User: What surface does this nanobody cover on its target, the transcriptional activator RfaH from Vibrio scophthalmi?

The target sequence is MDEIYSASSDCKRWFLVRCKSKQEQRASLNFSNQMITSYYPTIGVLKTSRGKTTLKQEALFPGYLFVHLDISSNYASKVNNTFGVYGFVNFAGKPQMVIA

The starting nanobody is QVQLQESGGGLVQAGGSLRLSCAASAANFDRLPVGWYRQAPGKERAAAAAAYLDGFTYAADSVKGRFTISRDNAKNTVYLQMNSLKPEDTAVYYCAALDVSRIGLIYWGQGTQVTVSS

Folding the sequences together gives this model.
Amino acid sequence: MDEIYSASSDCKRWFLVRCKSKQEQRASLNFSNQMITSYYPTIGVLKTSRGKTTLKQEALFPGYLFVHLDISSNYASKVNNTFGVYGFVNFAGKPQMVIA
Amino acid sequence: QVQLQESGGGLVQAGGSLRLSCAASAANFDRLPVGWYRQAPGKERAAAAAAYLDGFTYAADSVKGRFTISRDNAKNTVYLQMNSLKPEDTAVYYCAALDVSRIGLIYWGQGTQVTVSS
């Protein structure tokens, strides 16, 4: 720690990302296609349509995803350029890091 | 740990208004996304509105223009202002918080009943 006062890490951490509401599954797929692991919490909702009831998973917090990446790498720019993604959720001017 | 306490529910006539409160006991409330969810009789719980860390809010299409979510970080409280209430808004309303410090950890309140009579 003391010999390197870098805010970056040589390992992956989880960060909070905001996307367009109702596009969480698409954003997650787009991240996966870029080799970026993502996660968003869901709630089961029973939907009845034309007499059929199915259990669908909907985002618990629409528009929020967690991404697992090394923020010091080129992956940060990949997040900002992902379709439907607004970018990192920042706190005090820095991406909100999550402890897994 | 986060504990959530809903209040402000009750009986109201259609067209009326109610304001729900979600008081949180949390050390880092300013980093705590909070949403309002509702469960109508015989239905599953569904999102109504959410207040995010960066000031953005979400509202479900069924309540847009009628429900407004806001937060007061000084009081550790999230509010749901419900206007132009309809009988289909009758439900138990729950608040939930996402612990952004721990992946997948969700805290739920106990719920408050809202009943809208015609």

Model: It covers a largely hydrophobic stretch of strands and loops, including the target's Leu60, Phe61, Tyr64, Phe66 and Phe91, with the positively charged Arg18 to one side. The structures here are models, so every effect on binding is a prediction, not a measurement. Numbering runs sequentially along each chain, without an antibody scheme.

User: The binder's Pro33, in CDR1, rests against the target's Phe61 and Tyr64. How does a mutant with alanine there compare with the starting design?

Model: It is predicted to outperform it, and becomes the working design. Alanine touches both rings, while the binder's Ala50 now reaches Phe61 too. A smaller side chain may let the surfaces settle together.

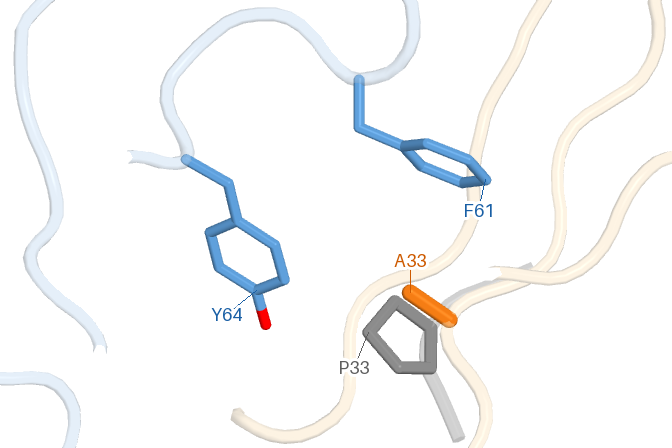
Alanine in place of Pro33 beside Phe61 and Tyr64, with the old side chain gray, the new one orange and target residues blue. The close-ups each come from a single predicted structure, whose polar contacts are dashed; the text goes by what most predictions agree on, which may be fewer bonds.

User: In CDR2, Phe56 lies against the target's Arg18. Does tyrosine in its place hurt binding?

Model: No, predicted binding is essentially unchanged, and phenylalanine stays. Tyrosine only grazes the target's Arg18 and Ser21, suggesting that close packing here matters little.

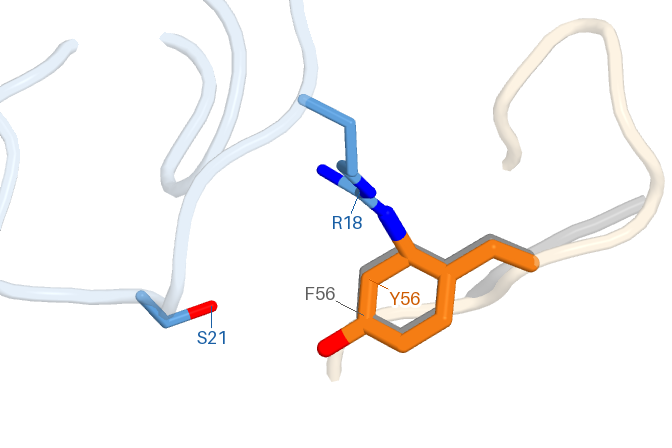
Tyrosine in place of Phe56, near the target's Arg18 and Ser21.

User: Gly35 in CDR1 just brushes the target's Phe61. Is asparagine there an upgrade?

Model: No, the models make it a sideways move, so glycine remains. Asparagine hydrogen-bonds to the backbone of the target's Leu60 and meets Phe61, but the binder's Ala33 and Ala50 lose that ring. The gains and losses may cancel.

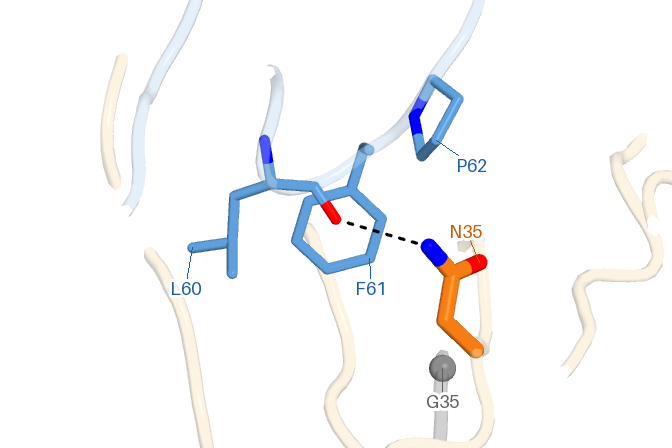
Asparagine in place of Gly35, with the target's Leu60, Phe61 and Pro62.

User: Tyr52 in CDR2 packs against the target's Phe61 and Tyr64 and hydrogen-bonds to the backbone of Pro62. How should valine in its place rank?

Model: Below the working design in predicted binding. Valine keeps only the Tyr64 contact. It has neither the reach nor the hydroxyl of tyrosine, which probably explains the drop.

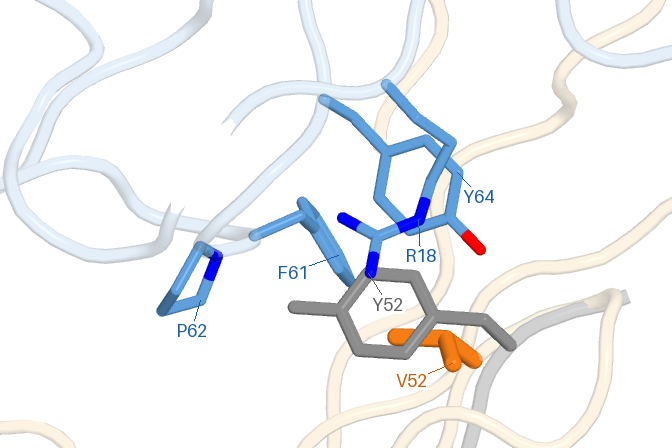
Valine in place of Tyr52, with the target's Phe61, Pro62 and Tyr64.

User: Leu98 in CDR3 touches the target's Pro41, Phe61 and Phe66. Tell me if glutamate there compromises binding.

Model: Yes, modeled binding is compromised. Glutamate meets the same residues, but likely pays for putting a charge among nonpolar groups with no partner to offset it.

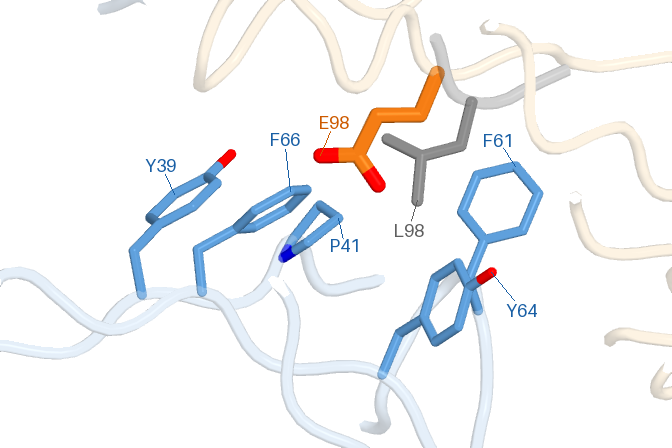
Glutamate in place of Leu98, among the target's Pro41, Phe61 and Phe66.

User: The binder's Ala33 sits against the target's Phe61 and Tyr64. Should I expect isoleucine there to leave binding intact, or change it?

Model: Expect a change for the worse. Isoleucine touches both rings, but the binder's Ala50 and Tyr52 lose Phe61. Since alanine also beats proline, this spot appears to have little room for bulk.

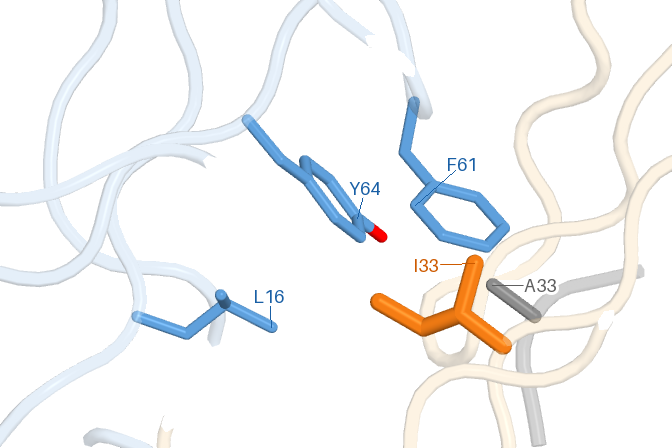
Isoleucine in place of Ala33, beside the target's Phe61 and Tyr64.

User: Leu53 in CDR2 contacts the target's Phe91 and hydrogen-bonds through its backbone to Tyr64. How does proline in its place compare?

Model: It far outperforms the working design in predicted affinity, and takes over that role. Proline gives up the hydrogen bond but packs against both rings. The binder's Asp54 gains packing and a hydrogen bond with Tyr64, and its Arg31 bonds to the target's Gln96. Proline may hold the loop in a shape that suits this surface.

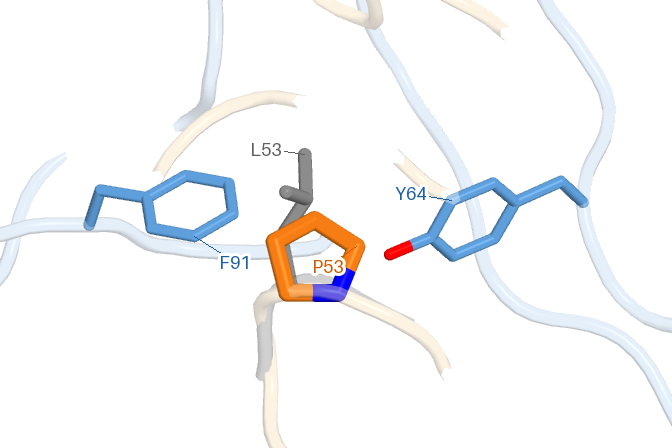
Proline in place of Leu53, with the target's Tyr64 and Phe91.

User: The binder's Tyr52 still engages the target's Phe61, Tyr64 and Pro62 backbone. Does arginine in its place hurt?

Model: Yes, it is predicted to hurt badly. Arginine keeps Tyr64 and bonds to the backbone of the target's Gly63, but leaves Phe61 and lies against Arg18. Charge repulsion probably adds to the cost of losing the ring. The binder's Arg31 and Pro53 also let go of the target's Phe91.

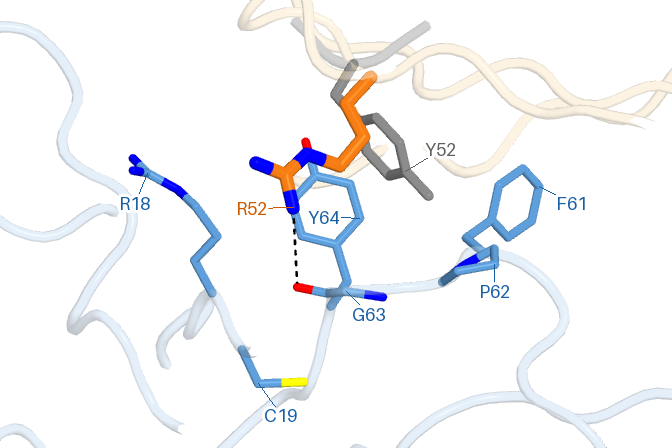
Arginine in place of Tyr52, near the target's Arg18, Gly63 and Tyr64.

User: The binder's Leu98 now lies against the target's Phe61 and Phe66. Is tyrosine there an upgrade?

Model: No, it's a large predicted downgrade. Tyrosine touches both rings, but the binder's Ile106 loses the target's Pro41, and its Asp54 stops packing against Tyr64. The bigger, stiffer side chain may fit the space poorly.

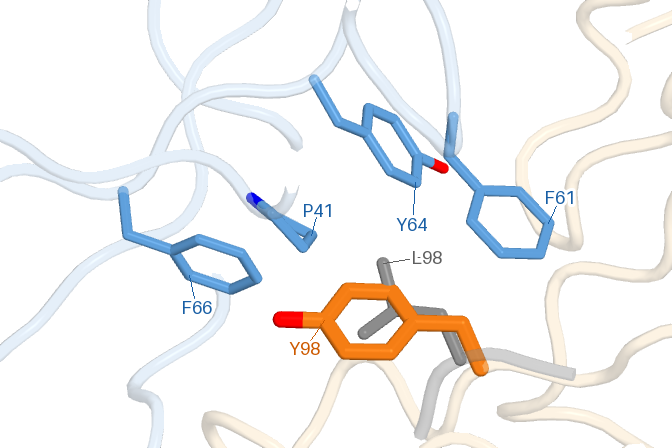
Tyrosine in place of Leu98, with the target's Phe61 and Phe66.

User: Where should histidine in place of Phe56, which leans on the target's Arg18, rank?

Model: Level with the working design in the predictions, so it is not adopted. Histidine still rests on Arg18, though the binder's Asp54 loses its salt bridge to that residue. The position seems tolerant of different rings.

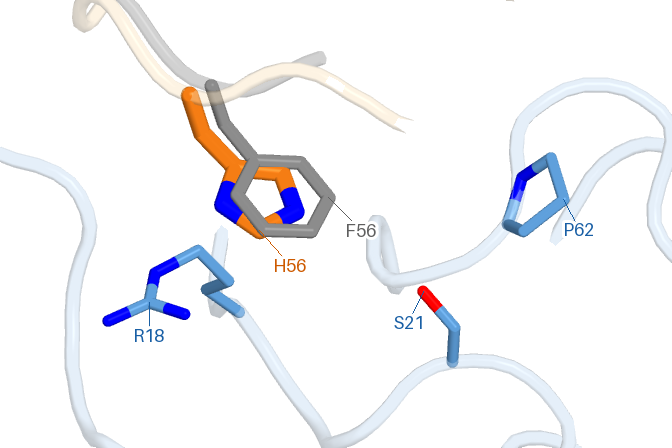
Histidine in place of Phe56, beside the target's Arg18.

User: Arg31 in CDR1 lies along the target's Phe91 and hydrogen-bonds to Gln96. Tell me if isoleucine there compromises binding.

Model: Yes, computed binding weakens. Isoleucine makes no lasting contact with the target. Arginine's length and polar tip are probably what let it reach both partners.

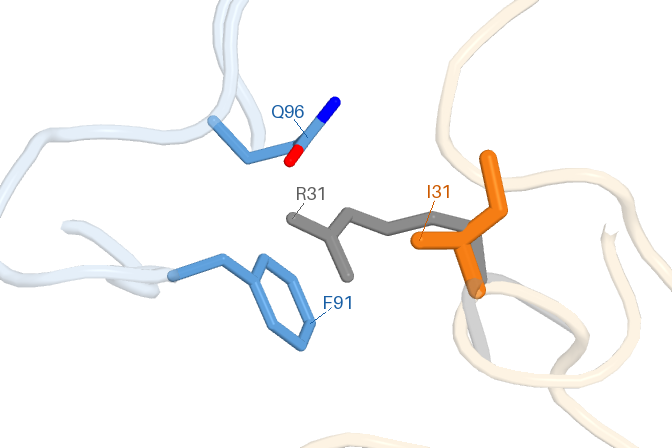
Isoleucine in place of Arg31, with the target's Phe91 and Gln96.

User: Val34 in CDR1 has only a glancing contact with the target's Phe61. Should I expect lysine there to leave binding intact?

Model: Expect it to change much for the worse. Lysine also just skims Phe61, so its own contacts don't explain this. The binder's Asp54 loses packing against the target's Tyr64 and Phe91, perhaps because valine supports the loops from within the nanobody.

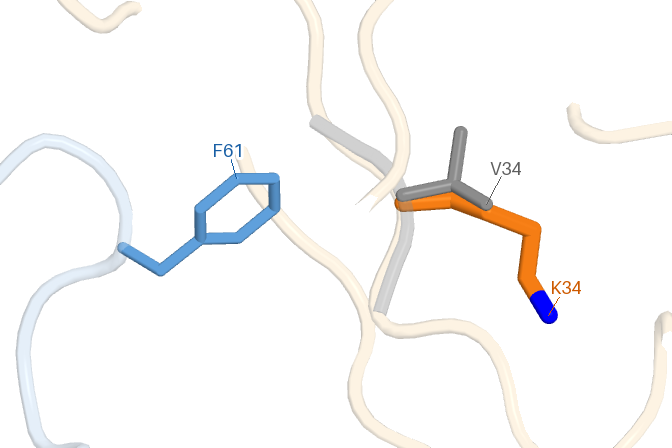
Lysine in place of Val34, near the target's Phe61.

User: How does glutamate compare in place of Tyr52, with its contacts to the target's Phe61, Pro62 and Tyr64?

Model: It falls far short in predicted affinity. The modeling finds no reliable placement for this mutant, so its contacts are unknown. With valine and arginine also worse, tyrosine's ring and hydroxyl seem hard to replace.

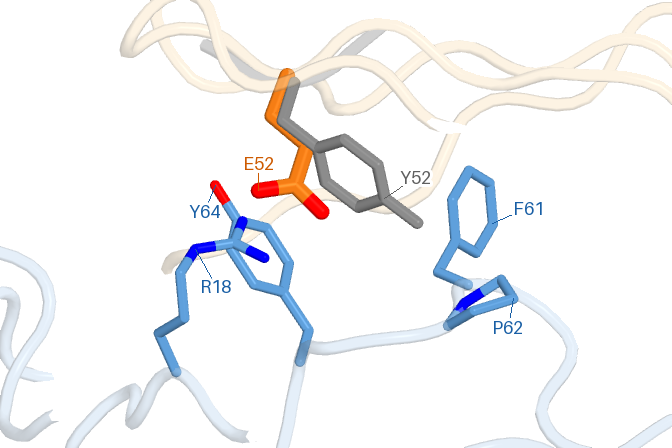
Glutamate in place of Tyr52, laid onto the earlier design's pose, with the target's Arg18, Phe61, Pro62 and Tyr64.

User: Ile103 in CDR3 nestles among the target's Trp14, Tyr39, Phe66, Val98 and Ala100, and its backbone hydrogen-bonds to that of Ile99. Does leucine in its place hurt?

Model: No, it is predicted to help, and this mutant becomes the working design. The contacts are the same, so they don't account for the gain. Leucine branches farther from the backbone and may fill the hydrophobic pocket more comfortably.

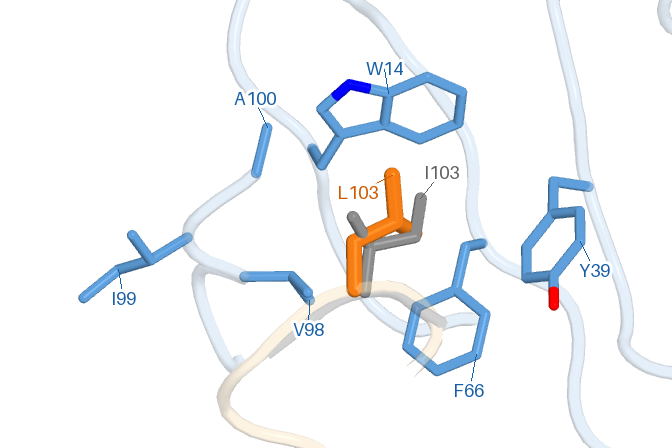
Leucine in place of Ile103, among the target's Trp14, Tyr39, Phe66, Val98, Ile99 and Ala100.

User: With Leu103 present, Tyr52 keeps its hold on the target's Phe61, Pro62 and Tyr64. Is arginine in place of Tyr52 an upgrade in this setting?

Model: No, it is again a steep predicted downgrade. Arginine hydrogen-bonds to the target's Tyr64 and Gly63 backbone, while the binder's Asp54 loses Tyr64 and Phe91. The new bonds apparently cannot repay leaving Phe61 and crowding the like-charged Arg18.

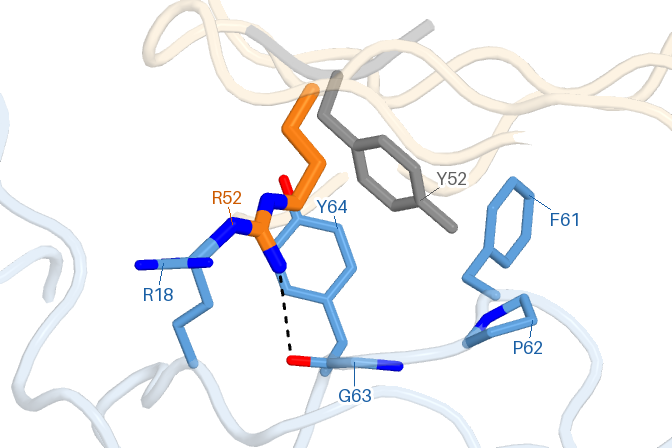
Arginine in place of Tyr52, with the target's Arg18, Phe61, Gly63 and Tyr64.

User: How should glycine rank in place of Leu98, which contacts the target's Phe61 and Phe66?

Model: Far below the working design in modeled binding. Glycine hardly reaches Phe61 and loses Phe66, probably leaving a gap. Together with glutamate and tyrosine, this points to a site that needs a nonpolar side chain of about leucine's size.

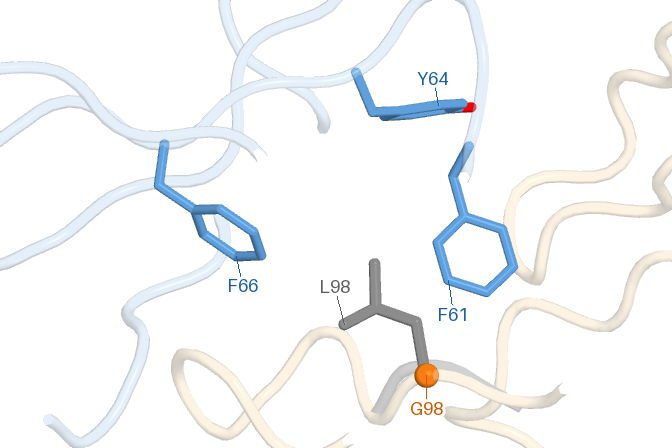
Glycine in place of Leu98, with the target's Phe61, Tyr64 and Phe66.

User: Which design is best overall?

Model: The one with alanine in place of Pro33, proline in place of Leu53 and leucine in place of Ile103. It is predicted to bind far better than the starting nanobody, and its interface is modeled with confidence.

Its sequence is QVQLQESGGGLVQAGGSLRLSCAASAANFDRLAVGWYRQAPGKERAAAAAAYPDGFTYAADSVKGRFTISRDNAKNTVYLQMNSLKPEDTAVYYCAALDVSRLGLIYWGQGTQVTVSS

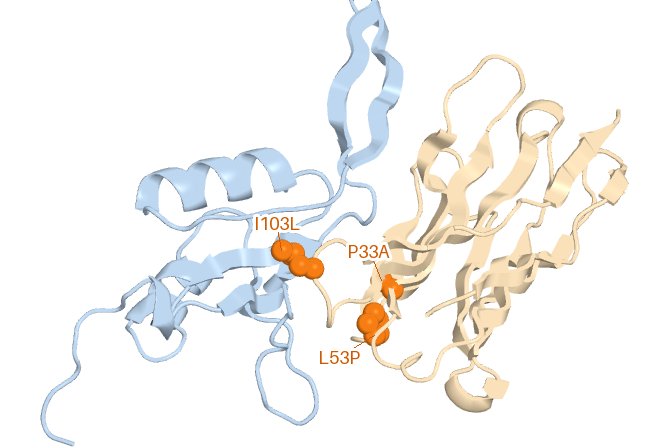
The whole final complex, with the target pale blue, the binder pale orange and side chains that differ from the start as orange spheres.

User: What does this target want from a binder?

Model: The predictions favor closely fitted packing around the target's aromatic residues. Around its Phe61, Tyr64 and Phe66, the binder does best with a small alanine at 33, a medium-sized leucine at 98, and tyrosine at 52, which also bonds to the target's backbone. Proline at 53 suits the target's Tyr64 and Phe91, arginine at 31 reaches its Phe91 and Gln96, and leucine at 103 suits the pocket by its Trp14 and Tyr39. Binder position 56 accepts phenylalanine, tyrosine or histidine, and 35 takes glycine or asparagine.

The predictions argue against bulk at binder position 33, lysine at 34, and shortening Arg31 to isoleucine. They also disfavor a charge, a large ring or a gap at 98, and trading Tyr52 for a small or charged residue, including an arginine that lands beside the target's Arg18.